Reading a nanobody interface with a head decoration protein

The target is the head decoration protein from Actinomycetes: MPGLKTTQYGTGDFSWMRNTDGLDEAITGVIDISDFTAGTHFPNGFLPSGLPVRIDDLDDIRPWADVSGAVLGFLKGDHKTDGVEDVNVAVITRGNIKTVKLPVAFTVPTTAVQPRFFFGS

The starting nanobody, numbered sequentially along its chain, is: EVQLVESGGGLVQAGGSLRLFCAASGFISNFHLSAWLRQAPGKRREWVALIFGDGRIYYADSVKDRFTISRDNAKNTVSLQMNSLKPEDTAIYFCARASPYQRTLWGQGTQVTVSS

All structures and binding outcomes here are computational estimates, and none has been measured.

Q: What happens with Arg56→Ser in the nanobody's CDR2?

A: Predicted affinity increases, so this becomes the working design, the best so far and the base for further swaps. Arg56 lies against the target's Arg116. Serine makes no lasting contact, and the binder's Phe52 now meets Arg116 instead. Separating two positive charges probably helps.

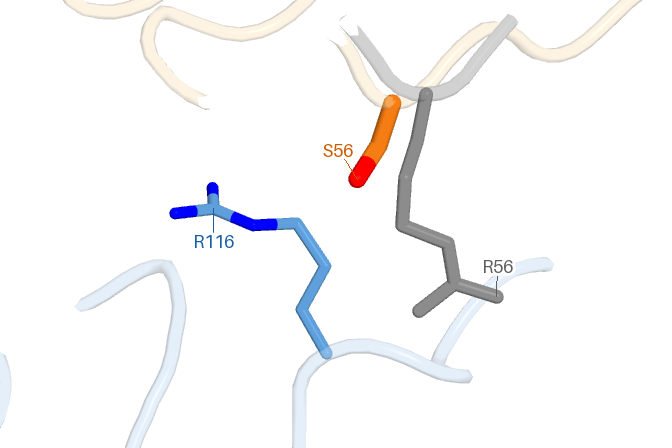
Arg56→Ser beside target Arg116, with the old side chain gray, the new one orange and target residues blue. These views use one predicted model apiece and draw its polar contacts as dashes; the discussion ignores those that don't recur across predictions.

Q: How does Ser99→Ile in CDR3 fare?

A: It underperforms in silico and is dropped. Serine grazes target Ala26 and Ile27, and isoleucine only Ile27. The binder's Tyr101 gains contacts with target Leu23 and Ala26, but its Arg45 loses a salt bridge to Asp59, and its Thr104 a backbone hydrogen bond to Thr28. The loop may be shifting.

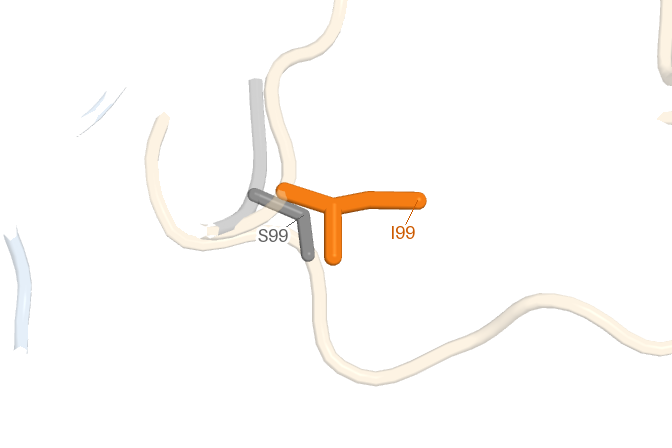
Ser99→Ile, with no target residue near enough to draw.

Q: What about Arg103→Ala, also in CDR3?

A: Predicted affinity is lower, so arginine stays. Either residue only brushes target Thr28, though the neighbouring Thr104 loses its backbone bond there. Direct contacts do little to explain this result.

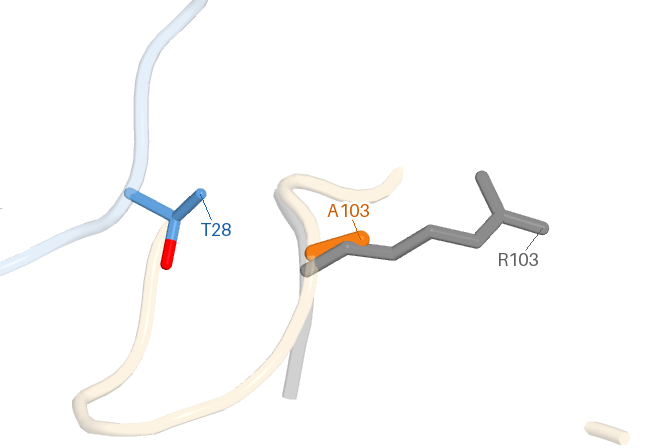
Arg103→Ala near target Thr28.

Q: What does Asp54→Gly do in CDR2?

A: The modelled interface deteriorates sharply, and the swap is discarded. Aspartate forms a salt bridge with target Arg116, which glycine hardly reaches, and the binder's Phe52 loses its hold on that arginine too. The negative charge may help position Arg116 against the ring.

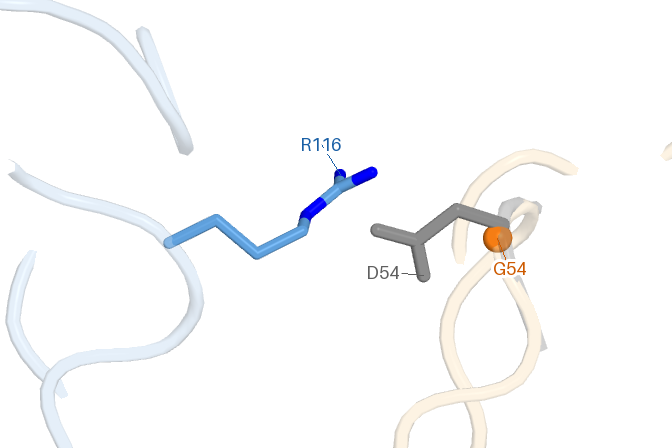
Asp54→Gly beside target Arg116.

Q: Where does Pro100→Asp in CDR3 lead?

A: Predicted affinity is about the same, and proline is retained. Proline skims target Asp24 and Ala26; aspartate skims these and Glu25. The binder's Ser56 gains contact with Arg116, while the Arg45–Asp59 bridge and Thr104's backbone bond disappear. Losing those two links therefore need not mean a poorer prediction.

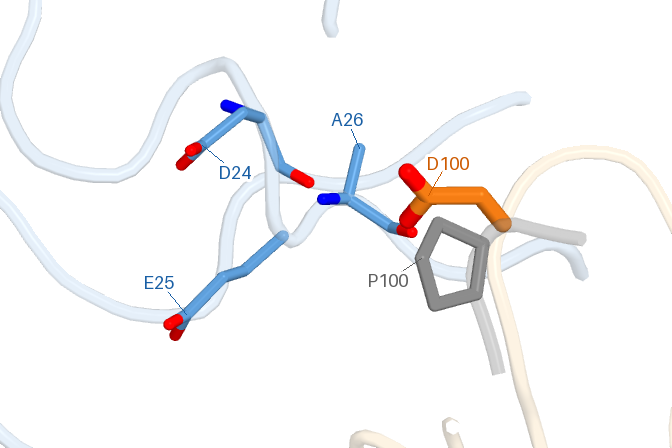
Pro100→Asp near target Asp24, Glu25 and Ala26.

Q: How does Ser99→Ala in CDR3 compare with the working design?

A: It is predicted to diminish binding and is set aside. Serine's faint contacts with target Ala26 and Ile27 vanish, as do the same two links, although the binder's Trp106 gains contact with Asp57. With both isoleucine and alanine falling short, serine's hydroxyl may support the loop's shape.

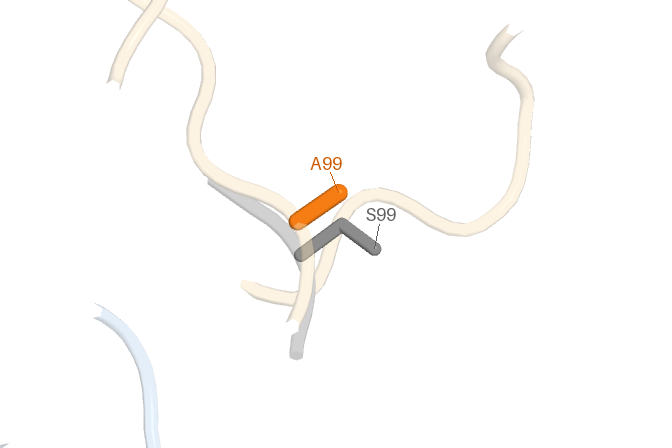
Ser99→Ala, with no target residue within drawing range.

Q: What follows from Phe52→Trp in CDR2?

A: Predicted affinity decreases steeply, so phenylalanine remains. Tryptophan keeps the contact with target Arg116 and adds Thr93, while Thr104's backbone bond is lost. The larger ring may fit this site awkwardly despite touching more of it.

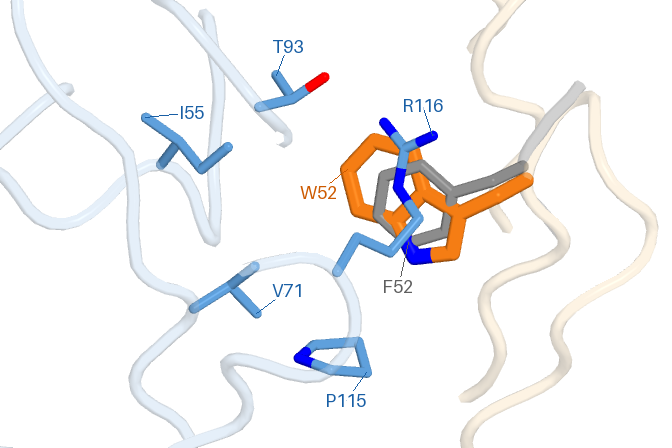
Phe52→Trp among target Ile55, Val71, Thr93, Pro115 and Arg116.

Q: What is the effect of Leu33→Ile in CDR1?

A: It underperforms badly in silico and is not kept. Leucine nestles against target Ile27, which isoleucine scarcely meets. The binder's Tyr101 gains a hydrogen bond to the Asp24 backbone, but the Arg45–Asp59 bridge and Thr104's backbone bond go. The two side chains are equal in size, so shape probably matters.

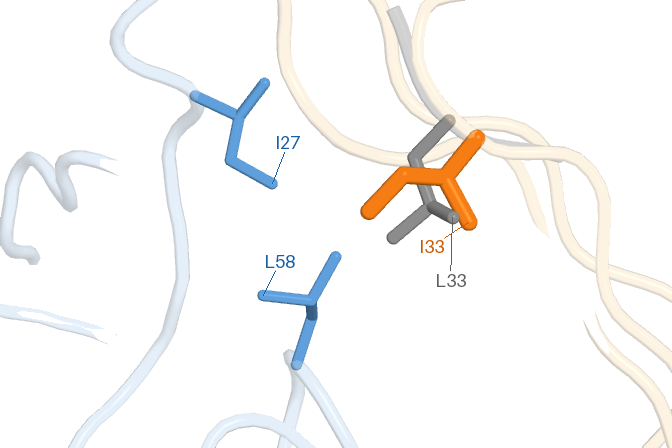
Leu33→Ile near target Ile27 and Leu58.

Q: And His32→Asp, next door in CDR1?

A: Predicted affinity is lower, leaving the working design unchanged. Histidine rests against target Glu25, whereas aspartate only grazes Glu25 and Ile27, and the Arg45–Asp59 bridge is lost. A negative charge is probably unwelcome between a glutamate and a hydrophobic side chain.

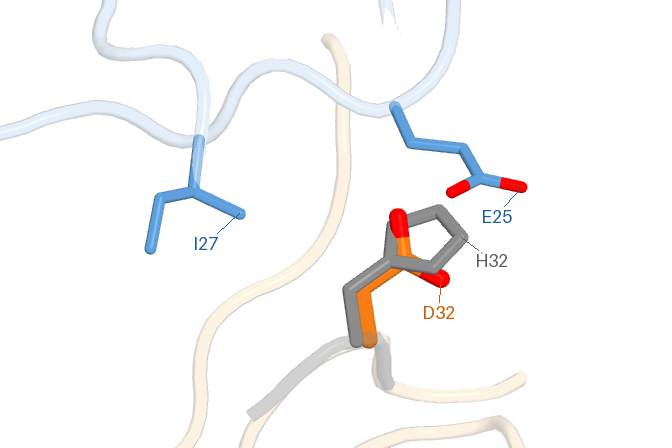
His32→Asp beside target Glu25 and Ile27.

Q: How does Gln102→Asn in CDR3 turn out?

A: Predicted affinity holds roughly level, and glutamine stays. Glutamine has only a light contact with target Thr28, while asparagine hydrogen-bonds to it through its own backbone. That extra bond brings no clear benefit.

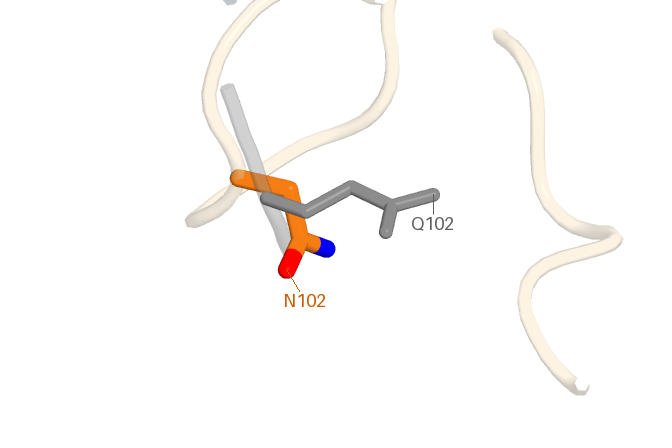
Gln102→Asn, with no target residue close enough to show.

Q: What comes of Phe52→Gln in CDR2?

A: Predicted affinity is far lower, and the swap is dropped. Phenylalanine lies against target Arg116, but the glutamine variant cannot be placed reliably on the target, so its contacts are unknown. Together with the tryptophan round, this suggests the site suits an aromatic ring of phenylalanine's size.

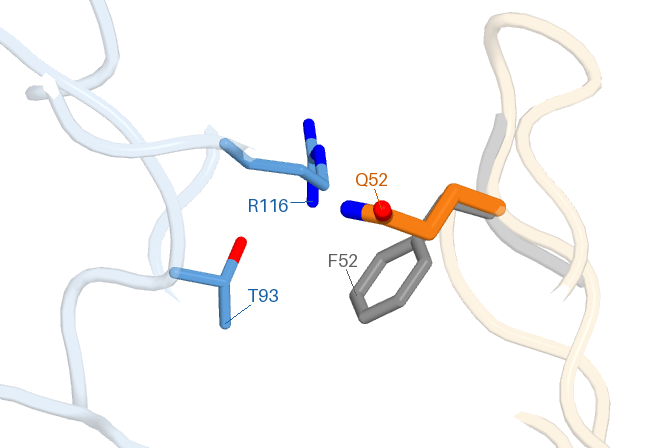
Phe52→Gln laid onto the earlier design's pose, near target Thr93 and Arg116.

Q: What does Tyr58→Gly in CDR2 bring?

A: It is predicted to diminish binding greatly, so tyrosine is retained. The ring covers target Val113 and Pro115, whereas glycine makes no consistent contact, and Thr104's backbone bond is also lost. Uncovering this hydrophobic patch is the likely cost.

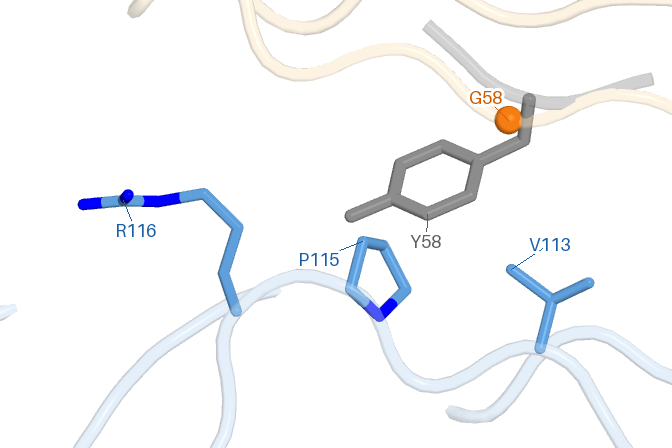
Tyr58→Gly near target Val113, Pro115 and Arg116.

Q: How does His32→Val in CDR1 fare?

A: The modelled interface improves, and Val32 joins Ser56 in the working design. Valine keeps histidine's contact with target Glu25 and also reaches Ile27, while the binder's Thr104 gains another hydrogen bond to Thr28. A compact hydrophobic side chain seems to suit Ile27 without the repulsion aspartate would meet from Glu25.

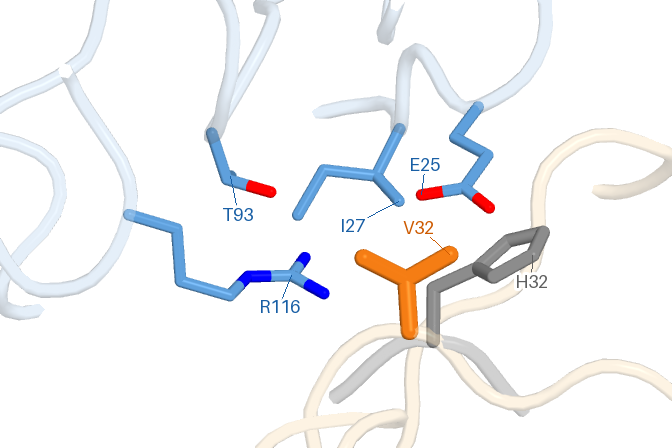
His32→Val with target Glu25, Ile27, Thr93 and Arg116.

Q: What happens with Leu33→Trp in CDR1?

A: Predicted affinity decreases heavily, so leucine stays. Tryptophan touches target Leu58 as well as Ile27, but the binder's Thr104 loses two hydrogen bonds to Thr28. The bulk may disturb that pairing. As in the isoleucine round, being hydrophobic is apparently not enough.

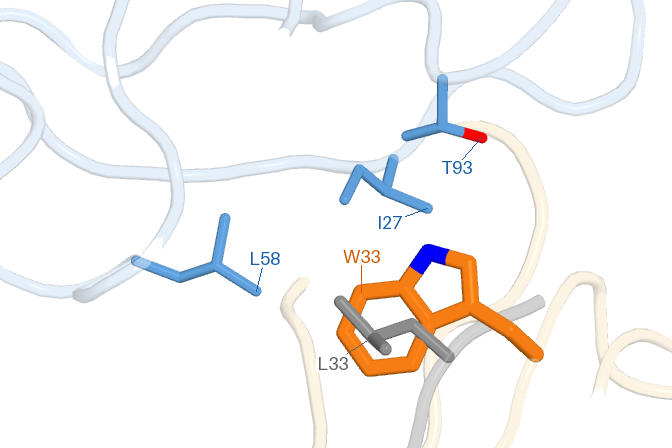
Leu33→Trp among target Ile27, Leu58 and Thr93.

Q: What about Thr104→Trp in CDR3?

A: The modelled interface deteriorates severely, and the swap is discarded. Threonine hydrogen-bonds with target Thr28 and leans on Leu58; tryptophan keeps only the Leu58 contact. The binder's Tyr101 gains contacts with Leu23 and Ala26, but its Val32, Leu37 and Arg44 lose packing against Ile27, Asp57 and Arg62, respectively. The big ring may unseat the binder.

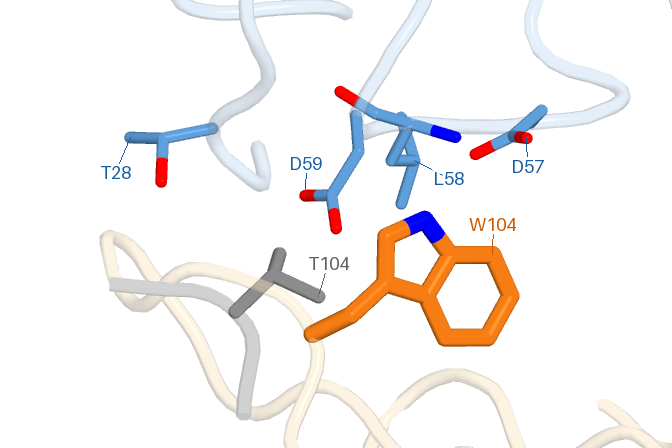
Thr104→Trp with target Thr28, Asp57, Leu58 and Asp59.

Q: How does Thr104→Lys compare with the working design?

A: Predicted affinity is much lower, and threonine remains. Lysine keeps the contact with target Leu58 and forms a salt bridge with Asp59, but makes none of the hydrogen bonds to Thr28. The binder's Leu37 and Trp106 also lose contact with Asp57 and Leu58, respectively. The new charge pair seems a poor trade.

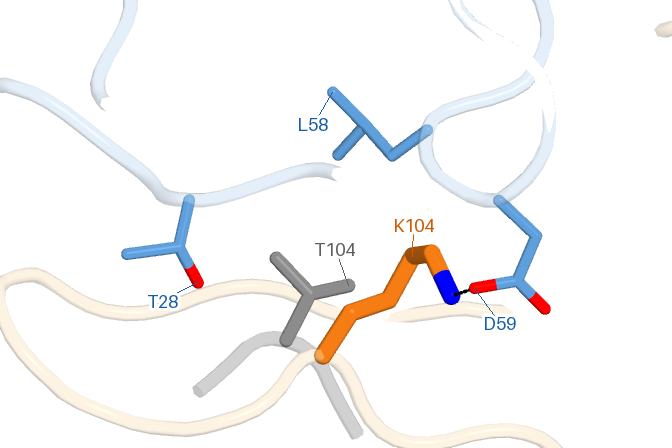
Thr104→Lys near target Thr28, Leu58 and Asp59.

Q: Where does Thr104→Arg lead?

A: It underperforms in silico, though less severely, and is not kept. Arginine retains some hydrogen bonding to target Thr28, contacts Gly29 and Leu58, and bridges to Asp59, while the binder's Tyr101 again reaches Leu23 and Ala26. However, this position's own backbone bond goes, along with the Arg45–Asp59 bridge and Trp106's contact with Leu58. The surviving Thr28 bonds may explain the milder loss.

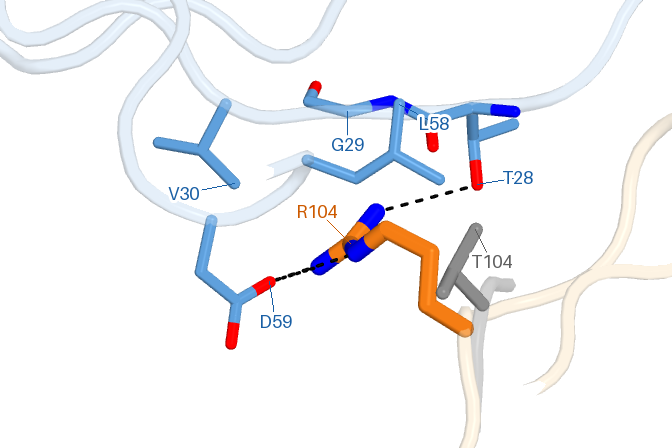
Thr104→Arg with target Thr28, Gly29, Val30, Leu58 and Asp59.

The best design carries Arg56→Ser and His32→Val, and far outperforms the starting nanobody in silico, with a confidently modelled interface: EVQLVESGGGLVQAGGSLRLFCAASGFISNFVLSAWLRQAPGKRREWVALIFGDGSIYYADSVKDRFTISRDNAKNTVSLQMNSLKPEDTAIYFCARASPYQRTLWGQGTQVTVSS

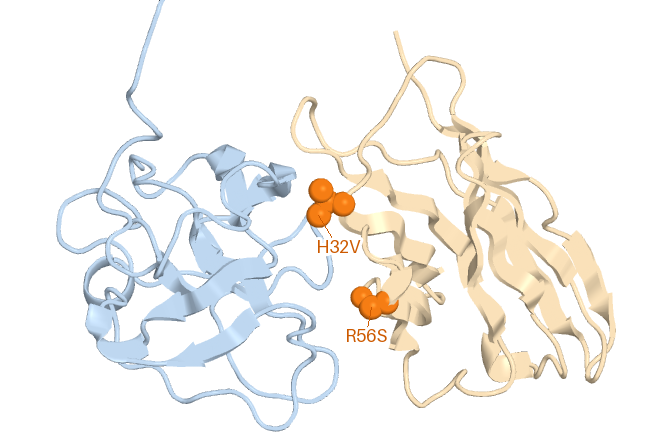
The final complex, with the target pale blue, the binder pale orange and the changed side chains as orange spheres.

What the predictions favor around target Ile27 is well-fitted hydrophobic contact, from valine at binder position 32 and leucine at 33. At 104 they favor threonine, small and able to hydrogen-bond with target Thr28, with Ser99 and Arg103 left in place nearby. Around target Val113, Pro115 and Arg116, they favor the rings of Phe52 and Tyr58, a negative charge at 54 and serine over arginine at 56.

The binder's framework also contributes in the model, though no round alters it. Arg44 and Arg45 pair with target Asp60, Asp57 and Asp59, while Leu37, Trp47 and Trp106 supply packing.

The predictions argue against placing like charges beside target Arg116 or Glu25, stripping away the aromatic rings, or adding bulk at binder positions 33, 52 and 104. On this target, a new contact appears worthwhile only when the surrounding fit survives.